# Minibinder design against a DrrA-like C-terminal domain

This site poses a double chemical problem. Its β-strands offer backbone groups that need hydrogen-bond partners, while its side chains mix hydrophobic patches with charges, so a binder has to suit both at once.

The target is a bacterial daunorubicin resistance ATP-binding protein DrrA1-3-like C-terminal domain-containing protein, possibly only one domain of it. The complexes described here are computer models, and every binding outcome is a prediction drawn from them.

Target sequence: MIATLIHEPELVILDEPFSGLDPVNAELLKKGIMELKEKGSCVIFSSHNMDNVEKICDQLIMLSNGAAVLNGEVQEIRESFGRTTVFLESSLTKEELEEITGVKNVAKKDQGYLEIQLDDPEVGETIFSKATANGYIPMFSQQPPTLEEIFKMKAGGGYE

Starting binder: MPPLRELLRELLERLLRRPDRRKVVAIIPPDPDDDDSERDREILQILRELARELGANVRFRVRR

Co-folded model of the target and the binder:
Amino acid sequence: MIATLIHEPELVILDEPFSGLDPVNAELLKKGIMELKEKGSCVIFSSHNMDNVEKICDQLIMLSNGAAVLNGEVQEIRESFGRTTVFLESSLTKEELEEITGVKNVAKKDQGYLEIQLDDPEVGETIFSKATANGYIPMFSQQPPTLEEIFKMKAGGGYE
Amino acid sequence: MPPLRELLRELLERLLRRPDRRKVVAIIPPDPDDDDSERDREILQILRELARELGANVRFRVRR
Repeated sequence: MIATLIHEPELVILDEPFSGLDPVNAELLKKGIMELKEKGSCVIFSSHNMDNVEKICDQLIMLSNGAAVLNGEVQEIRESFGRTTVFLESSLTKEELEEITGVKNVAKKDQGYLEIQLDDPEVGETIFSKATANGYIPMFSQQPPTLEEIFKMKAGGGYE
Repeated sequence: MPPLRELLRELLERLLRRPDRRKVVAIIPPDPDDDDSERDREILQILRELARELGANVRFRVRR
């Protein structure tokens, strides 16, 4: 009779696995990591690419000076900052939005939408009401800050 | 530096204690051009040592 195998949980550790990958291979790697997870593996990887971390990770640990400056579930970390980011595509201009009380920053994105940082999540209601005053708009999404924005907060002490 | 190793040990123990709970975890090391760039390499070595101590079935892929 075959000897009983000792079955430990499978743990996969990857060192900067997205570094140097083109977009096609990056997507294949994401699928591979998610397949490992679905088969019951825990996957730990290092990365400085906040978009990949945000898209596929359940938890993160951010290290600075030998200590964890962030440690926890990705969405809980994001939510702890409040839903102070609005992505908007509408007829409102950057200048019109900057005149709204509680708007900290408005950035134009290459795809033609605006990313708006708010003092308080309640300002989002004001933006939504103004943006939809004349009917349909293509996009309004209110979210916590992205991990990229949070990383900038921890590294640089604020917005540019 | 006992604080970093203990942090990573606690992480591994939590993950291994719940083998049916599937997780993807990111470690975001210091900027490579920081005075802590050598610590990136240390993190991976610590994880390897801890995985052996805990008896985990571990697979590694290193890009260097």

The 64-residue binder has two helices and two strands. Its first strand runs between target strands Val43–Phe45 and Gln59–Leu63, and its second pairs with target Leu11–Asp15. Each trial alters the template, meaning the best design so far. Changes are always in the binder and carry forward only where stated.

## The connecting loops

In trial 1, Gly55Lys leaves predicted binding essentially unchanged. Neither glycine nor lysine makes lasting contact with the target from this loop before the second strand, so the added charge apparently has no partner.

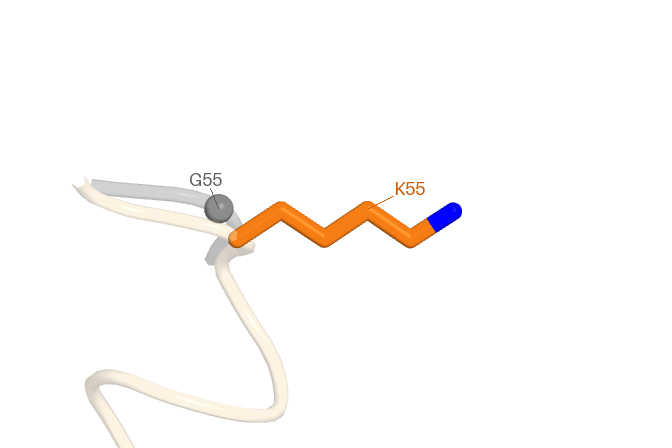
Gly55Lys, with the old side chain in gray and the new one in orange; target residues, blue in close-ups, are too distant to be drawn here. The close-ups each come from a single predicted structure, whose polar contacts are dashed; the discussion ignores those that don't recur across predictions.

With Ala56Arg in trial 2, the binder's modelled hold on the target stays about the same. Alanine has no stable contact, whereas arginine forms a salt bridge with target Glu10. Such a pair may gain little when both charges are otherwise well solvated by water.

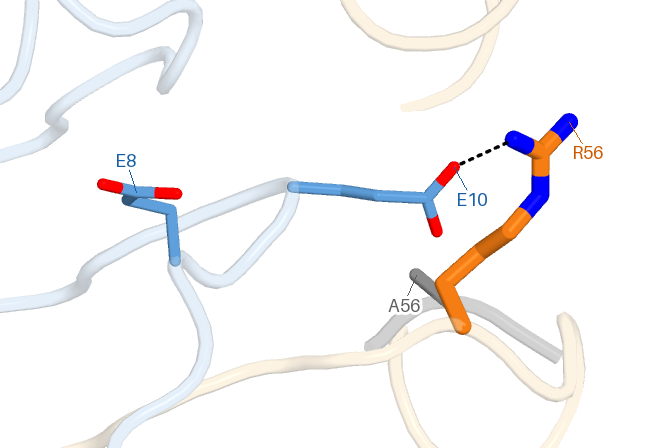
Ala56Arg beside target Glu8 and Glu10.

## The first strand and its ends

The Pro30Leu variant of trial 3 outperforms the template in predicted binding. Just past the first strand, proline touches target Leu63 and hydrogen-bonds through its backbone to target His48. Leucine gives up that bond, pairs its backbone with Leu63 and reaches target Met62, Phe151 and Lys154. The benefit plausibly comes from covering this largely hydrophobic patch and from gaining a backbone NH, which proline lacks. Leu30 joins the template.

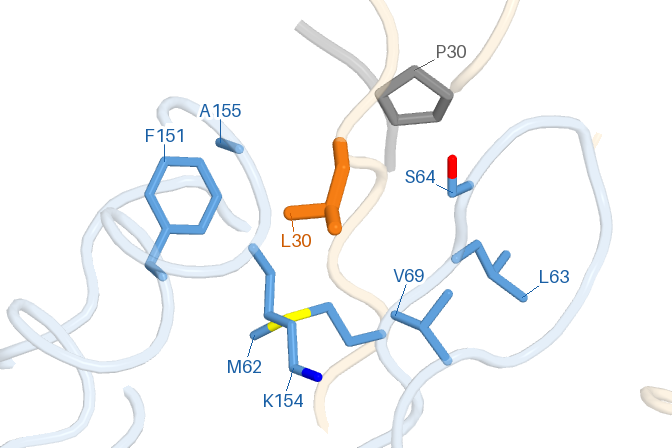
Pro30Leu among target Met62, Leu63, Phe151 and Lys154.

When you put Lys23Tyr into the binder in trial 4, predicted affinity rises. This residue begins the first strand, and both versions pair with the backbone of target Val43 and touch target Asp58. Tyrosine loses the salt bridge to target Glu73 but rests against target Gln59 and hydrogen-bonds to it. A broad ring with a polar tip seems to suit this spot better than a flexible charge. Tyr23 is carried forward.

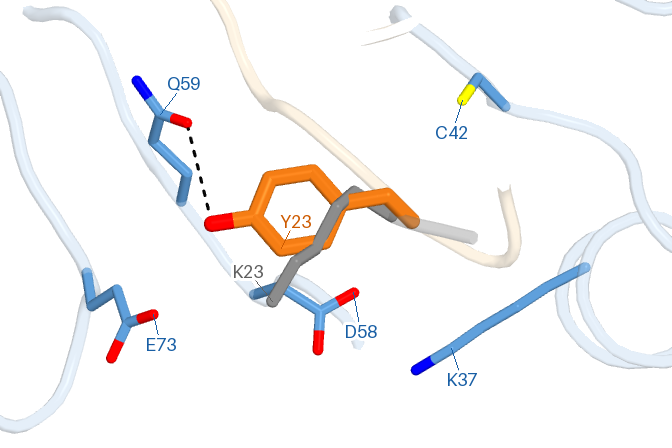
Lys23Tyr with target Asp58, Gln59 and Glu73.

With Ile28Thr in trial 5, affinity will probably stay put. Isoleucine, late in the first strand, sits among target Met50, Val53, Leu60, Met62 and Phe151. Threonine loses Val53 and Leu60, but touches target His48 and hydrogen-bonds to the backbone of target Ser47. The polar gain may offset the lost hydrophobic contact. The template retains Ile28.

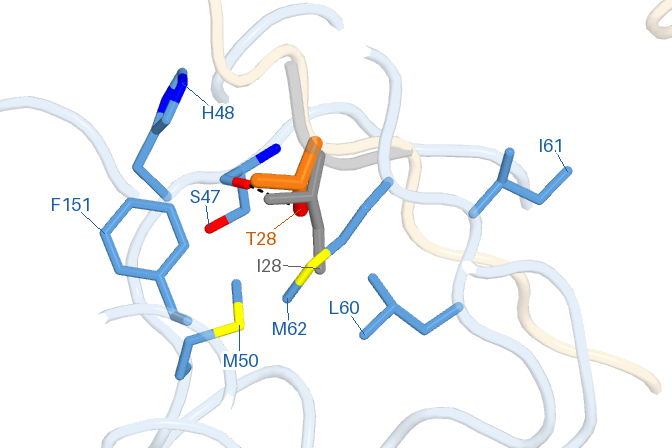
Ile28Thr with target Ser47, His48, Met50, Leu60 and Phe151.

If Leu7Ile, Tyr23Trp, Val25Asp and Ala26Met are made together, as in trial 6, binding is likely to be far poorer. The variant cannot be placed on the target with confidence, so its contacts are unknown. In the template, binder Val25 lies against target Gln59 and Ile61, and binder Ala26 against target Phe45, Val53 and Cys57. Burying a charge at 25 or crowding 26 could disrupt the strand pairing, but no single change can be blamed.

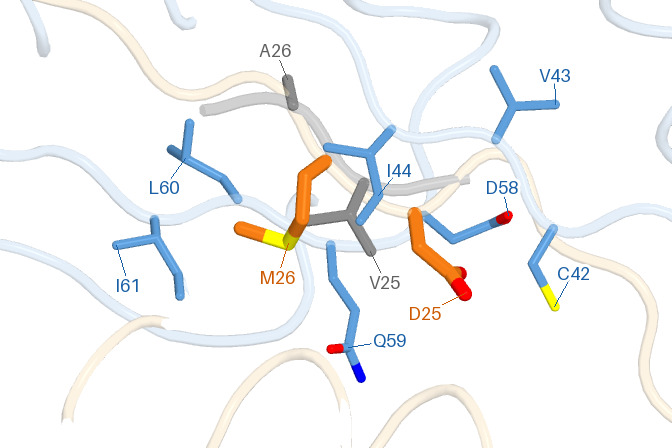
Ala26Met and Val25Asp with target Val43, Ile44, Gln59 and Ile61.

In trial 7, Ile27Val, Ile28Thr, Pro29Val and Ala56Ile together strengthen predicted binding. Val27 keeps its backbone pairing while trading target Ile44 and Leu63 for Ile61, and Thr28 again bonds to the backbone of target Ser47. Val29 rests on target Leu63, where proline engaged His48. Ile56 lies against target Glu10 and Leu11, where alanine only grazed Glu10. Valine favors strand geometry more than proline does, which may help, although the gain belongs to the set. All four changes enter the template.

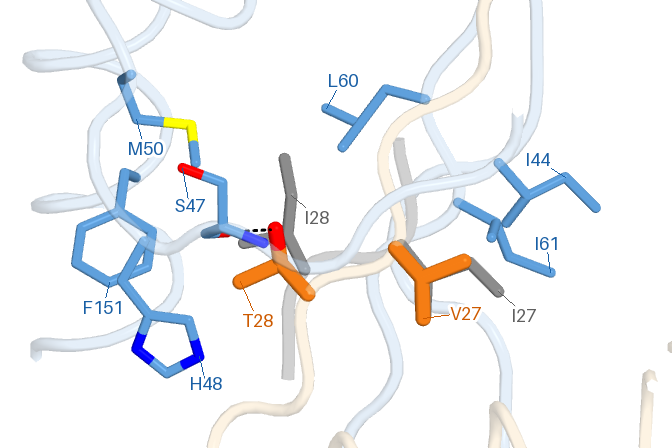
Ile28Thr and Ile27Val with target Ile44, Ser47, His48, Met50 and Ile61.

With Met1Ser, Val24Thr, Val27Ile and Arg63Ser in trial 8, the modelled hold loosens. Binder Val24 occupies a pocket lined by target Ile33, Lys37, Val43, Phe45 and Cys57. Threonine adds hydrogen bonds to target Ile56 and Asp58 but loses Ile33 and Phe45. Ile27 returns to its earlier contacts, Ser63 drops arginine's contacts with target Glu16, Pro17 and Ser19, and position 1 stays free. A hydroxyl in a hydrophobic pocket is a plausible cost, though it is not tested alone.

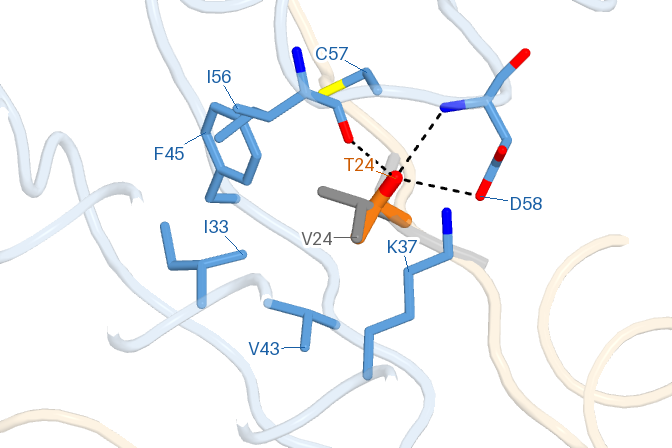
Val24Thr among target Ile33, Val43, Phe45, Ile56 and Asp58.

## The helices and the strands beside them

The Leu44Phe variant of trial 9 falls far below the template in predicted binding. From the second helix, leucine meets target Ile13, Asp15 and Ser46. Phenylalanine keeps these and adds target Leu14, so its own contacts do not explain the drop. Elsewhere, binder Leu4, Leu16 and Val27 lose contacts, hinting that the rigid ring disturbs the wider fit.

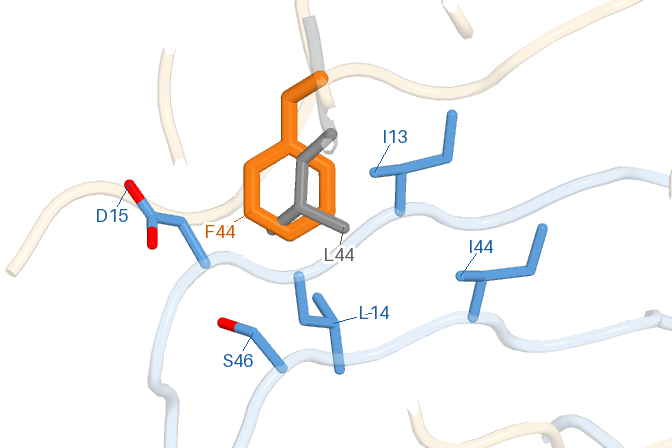
Leu44Phe with target Ile13, Leu14, Asp15 and Ser46.

When you put Leu4Glu, Arg59Lys, Arg61Ala and Arg63Lys into the binder in trial 10, predicted affinity holds. Glu4, in the first helix, still touches target Leu63 and Gly66. Lys59 and Ala61 preserve the second strand's backbone pairing, although Ala61 loses target Leu14. Lys63 keeps the bond to target Ser19 but leaves Glu16 and Pro17. The second strand appears to rely more on its backbone than on these side chains.

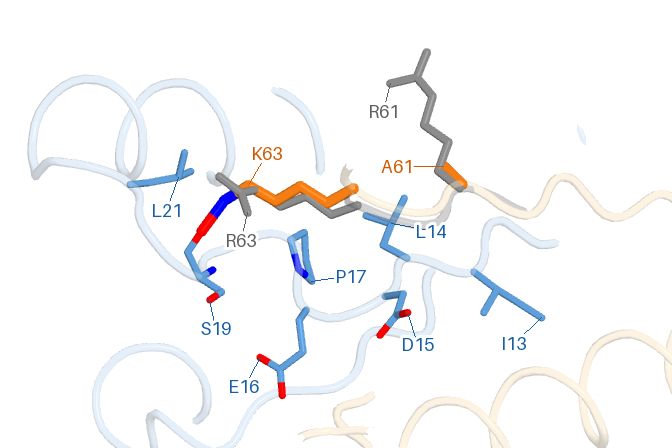
Arg63Lys and Arg61Ala along target Leu14, Asp15, Glu16, Pro17 and Ser19.

With Thr28Ala in trial 11, affinity will probably decrease sharply. Alanine maintains the first strand's backbone bonds to target Ile61 and Leu63, but loses the bond to target Ser47 and contact with His48, Met50, Met62 and Phe151. Since isoleucine and threonine perform similarly here, the likely requirement is enough side chain to fill the pocket, with the hydroxyl optional.

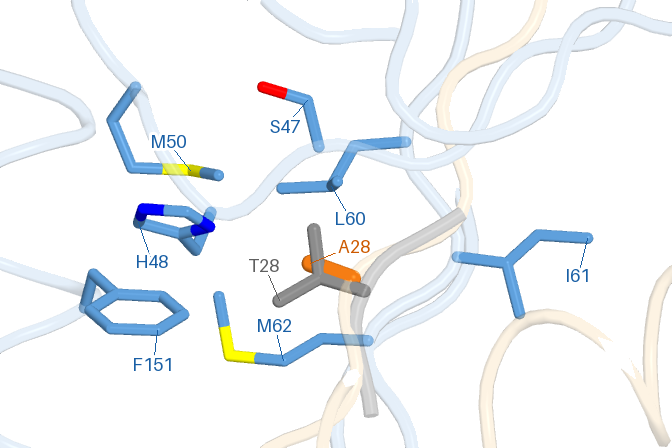
Thr28Ala with target Ser47, His48, Met50, Met62 and Phe151.

If Leu7Phe, Asp34Asn, Leu47Phe and Ala51Val are combined, as in trial 12, binding is likely to be much poorer. In the helices, Phe7 extends leucine's contact with target Ile61 to Leu63 and Ala68, and Phe47 adds target Ile13 to Ile44. Position 51 only brushes the target, and loop position 34 stays clear. The added contacts do not account for the outcome, though the extra bulk may hinder how the helices settle.

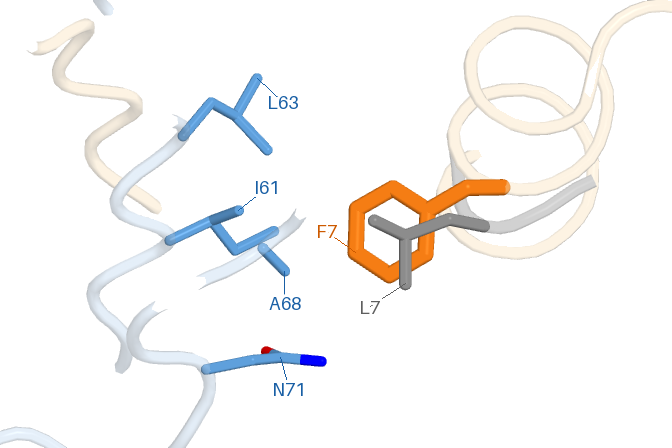
Leu7Phe near target Ile61, Leu63, Ala68 and Asn71.

## The loops flanking the first strand

In trial 13, Arg22Glu greatly weakens predicted binding. In the loop entering the strand, arginine rests on target Gly40, whereas glutamate only skims target Lys37, Glu38, Gly40 and Asp58. The charge reversal probably brings repulsion from Glu38 and Asp58 that Lys37 cannot offset.

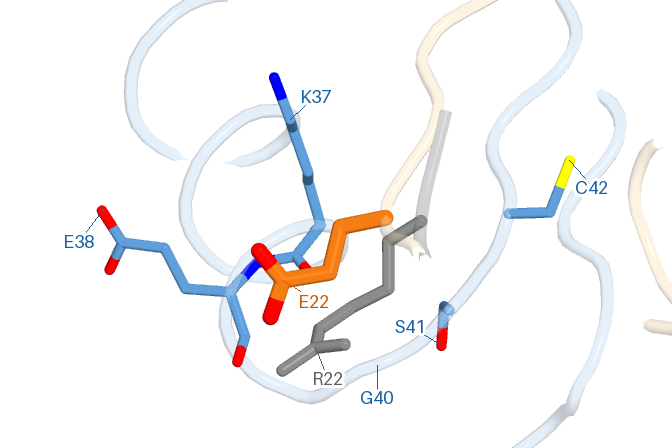
Arg22Glu near target Lys37, Glu38 and Gly40.

With Val24Arg in trial 14, the modelled hold loosens drastically. Arginine abandons valine's pocket around target Ile33 and Phe45 and touches target Cys42 instead. Backbone pairing switches from target Asp58 and Gln59 to Val43, and the binder shifts position. A long, charged side chain apparently cannot fit this hydrophobic space.

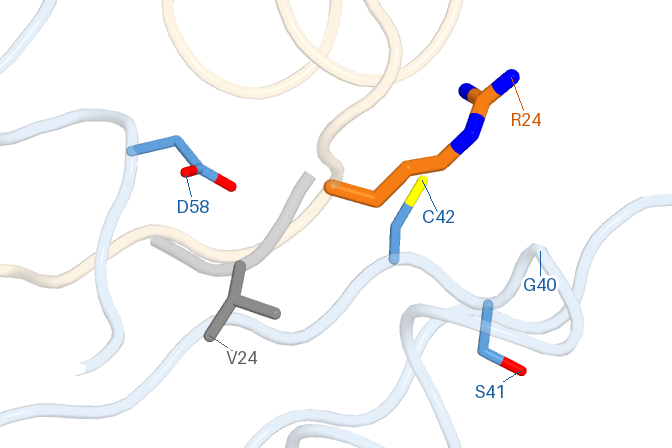
Val24Arg with target Gly40, Cys42 and Asp58, the old binder laid onto the new pose.

The variant of trial 15, with Leu4Val, Arg14Tyr, Leu30Phe and Arg59Glu, badly underperforms the template in predicted binding. In the first helix, Val4 loses target Leu63, and Tyr14 loses arginine's hydrogen bonds to target Gln59 and Asn71. Phe30 keeps target Phe151 and Ala155 and gains a backbone bond to Ser64, but leaves Met62 and Lys154. Glu59 retains arginine's contacts while bringing negative charge to an acidic stretch of the target. Any of these could contribute.

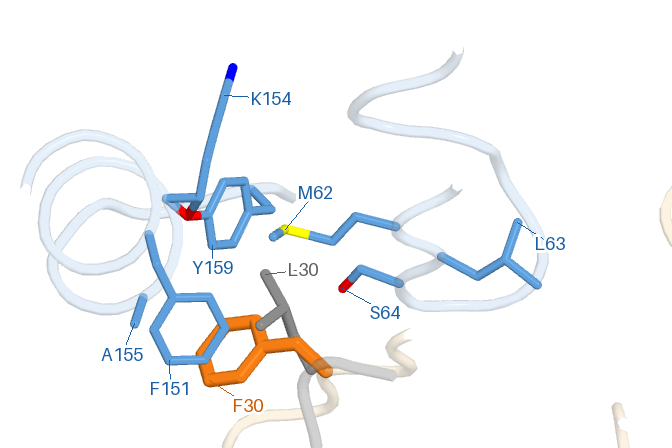
Leu30Phe among target Met62, Ser64, Phe151, Lys154 and Ala155.

## The C-terminal end and second helix

When you put Arg63Ala into the binder in trial 16, predicted affinity stays about level. Arginine's contacts with target Glu16, Pro17 and Ser19 give way to backbone pairing with target Asp15. This side chain seems dispensable, which suggests that the loss in trial 8 arose elsewhere.

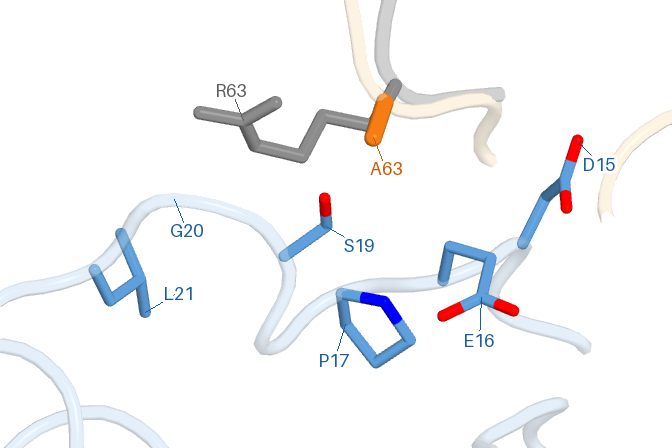
Arg63Ala beside target Asp15, Glu16, Pro17 and Ser19.

With Leu30Val, Asp40Tyr, Phe60Trp and Arg61Glu in trial 17, affinity will probably decrease steeply. Val30 retains leucine's partners and adds target Ser64, while Trp60 still touches target Ile13. In the second helix, Tyr40 removes a negative charge near target Glu16 but forfeits a hydrogen bond to target His48. Glu61 loses backbone pairing with target Asp15, perhaps through repulsion. The individual effects remain unresolved.

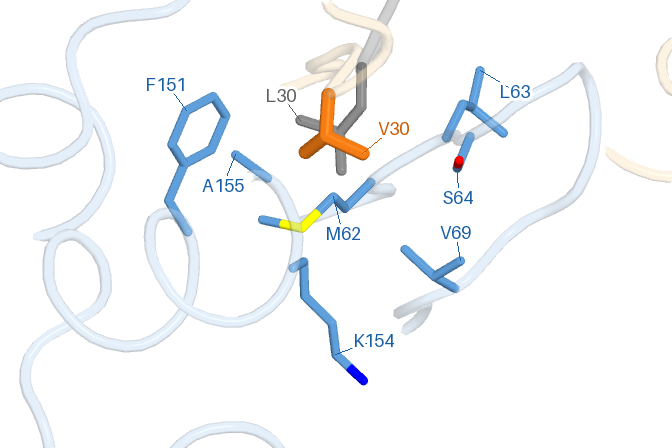
Leu30Val among target Met62, Ser64, Phe151 and Lys154.

If Leu7Phe, Tyr23Met, Leu44Phe and Arg63Gly are made in trial 18, binding is likely to be far poorer. Phe7 adds target Ala68, Met23 trades target Cys42 for Asp58, and Gly63 pairs with target Asp15 as alanine did. Phe44 touches the same residues as leucine. The contacts explain little, but Leu44Phe alone produces a large predicted loss and may suffice here.

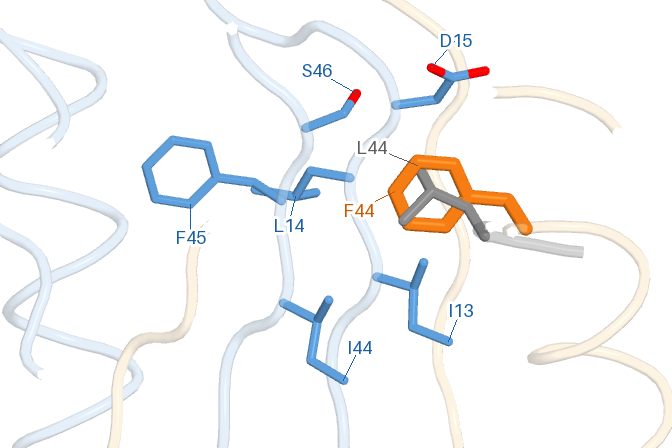
Leu44Phe with target Ile13, Asp15 and Ser46.

## The assembled interface

The best design is the template from trial 7, carrying Lys23Tyr, Ile27Val, Ile28Thr, Pro29Val, Pro30Leu and Ala56Ile. It is predicted to bind far better than the starting binder, and its interface is modelled with confidence.

Final binder: MPPLRELLRELLERLLRRPDRRYVVAVTVLDPDDDDSERDREILQILRELARELGINVRFRVRR

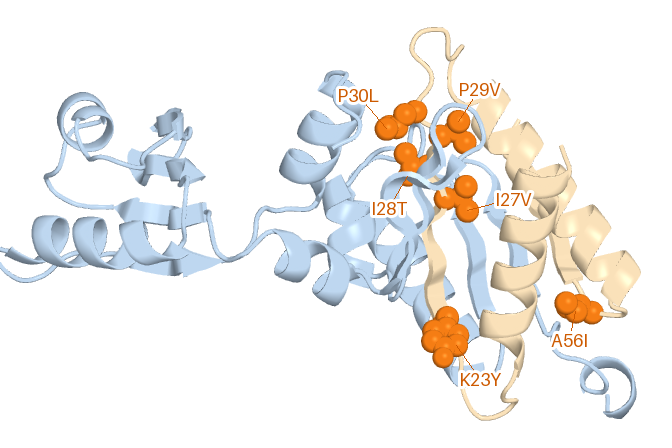
The final complex, with the target in pale blue, the binder in pale orange and side chains that differ from the start as orange spheres.

## What the target wants

The predictions favor a binder strand at positions 23–29 that pairs with the target on both edges. Its key side chains are a small hydrophobic valine at 24, facing target Ile33 and Phe45, and threonine or isoleucine at 28, filling the space by target Met50, Met62 and Phe151. At the strand's ends, they favor tyrosine over lysine at 23 and leucine over proline at 30. Valines at 27 and 29 and isoleucine at 56 are supported only as a group.

The second strand appears to contribute largely through backbone pairing, and binder positions 55 and 63 tolerate substitution. The models also favor keeping Arg22 and Leu44. They argue against glutamate at 22, arginine at 24, alanine at 28 and phenylalanine at 44. More tentatively, because the evidence comes from combined changes, they disfavor polar residues at 24 and 25 and extra bulk at 7, 26 and 47.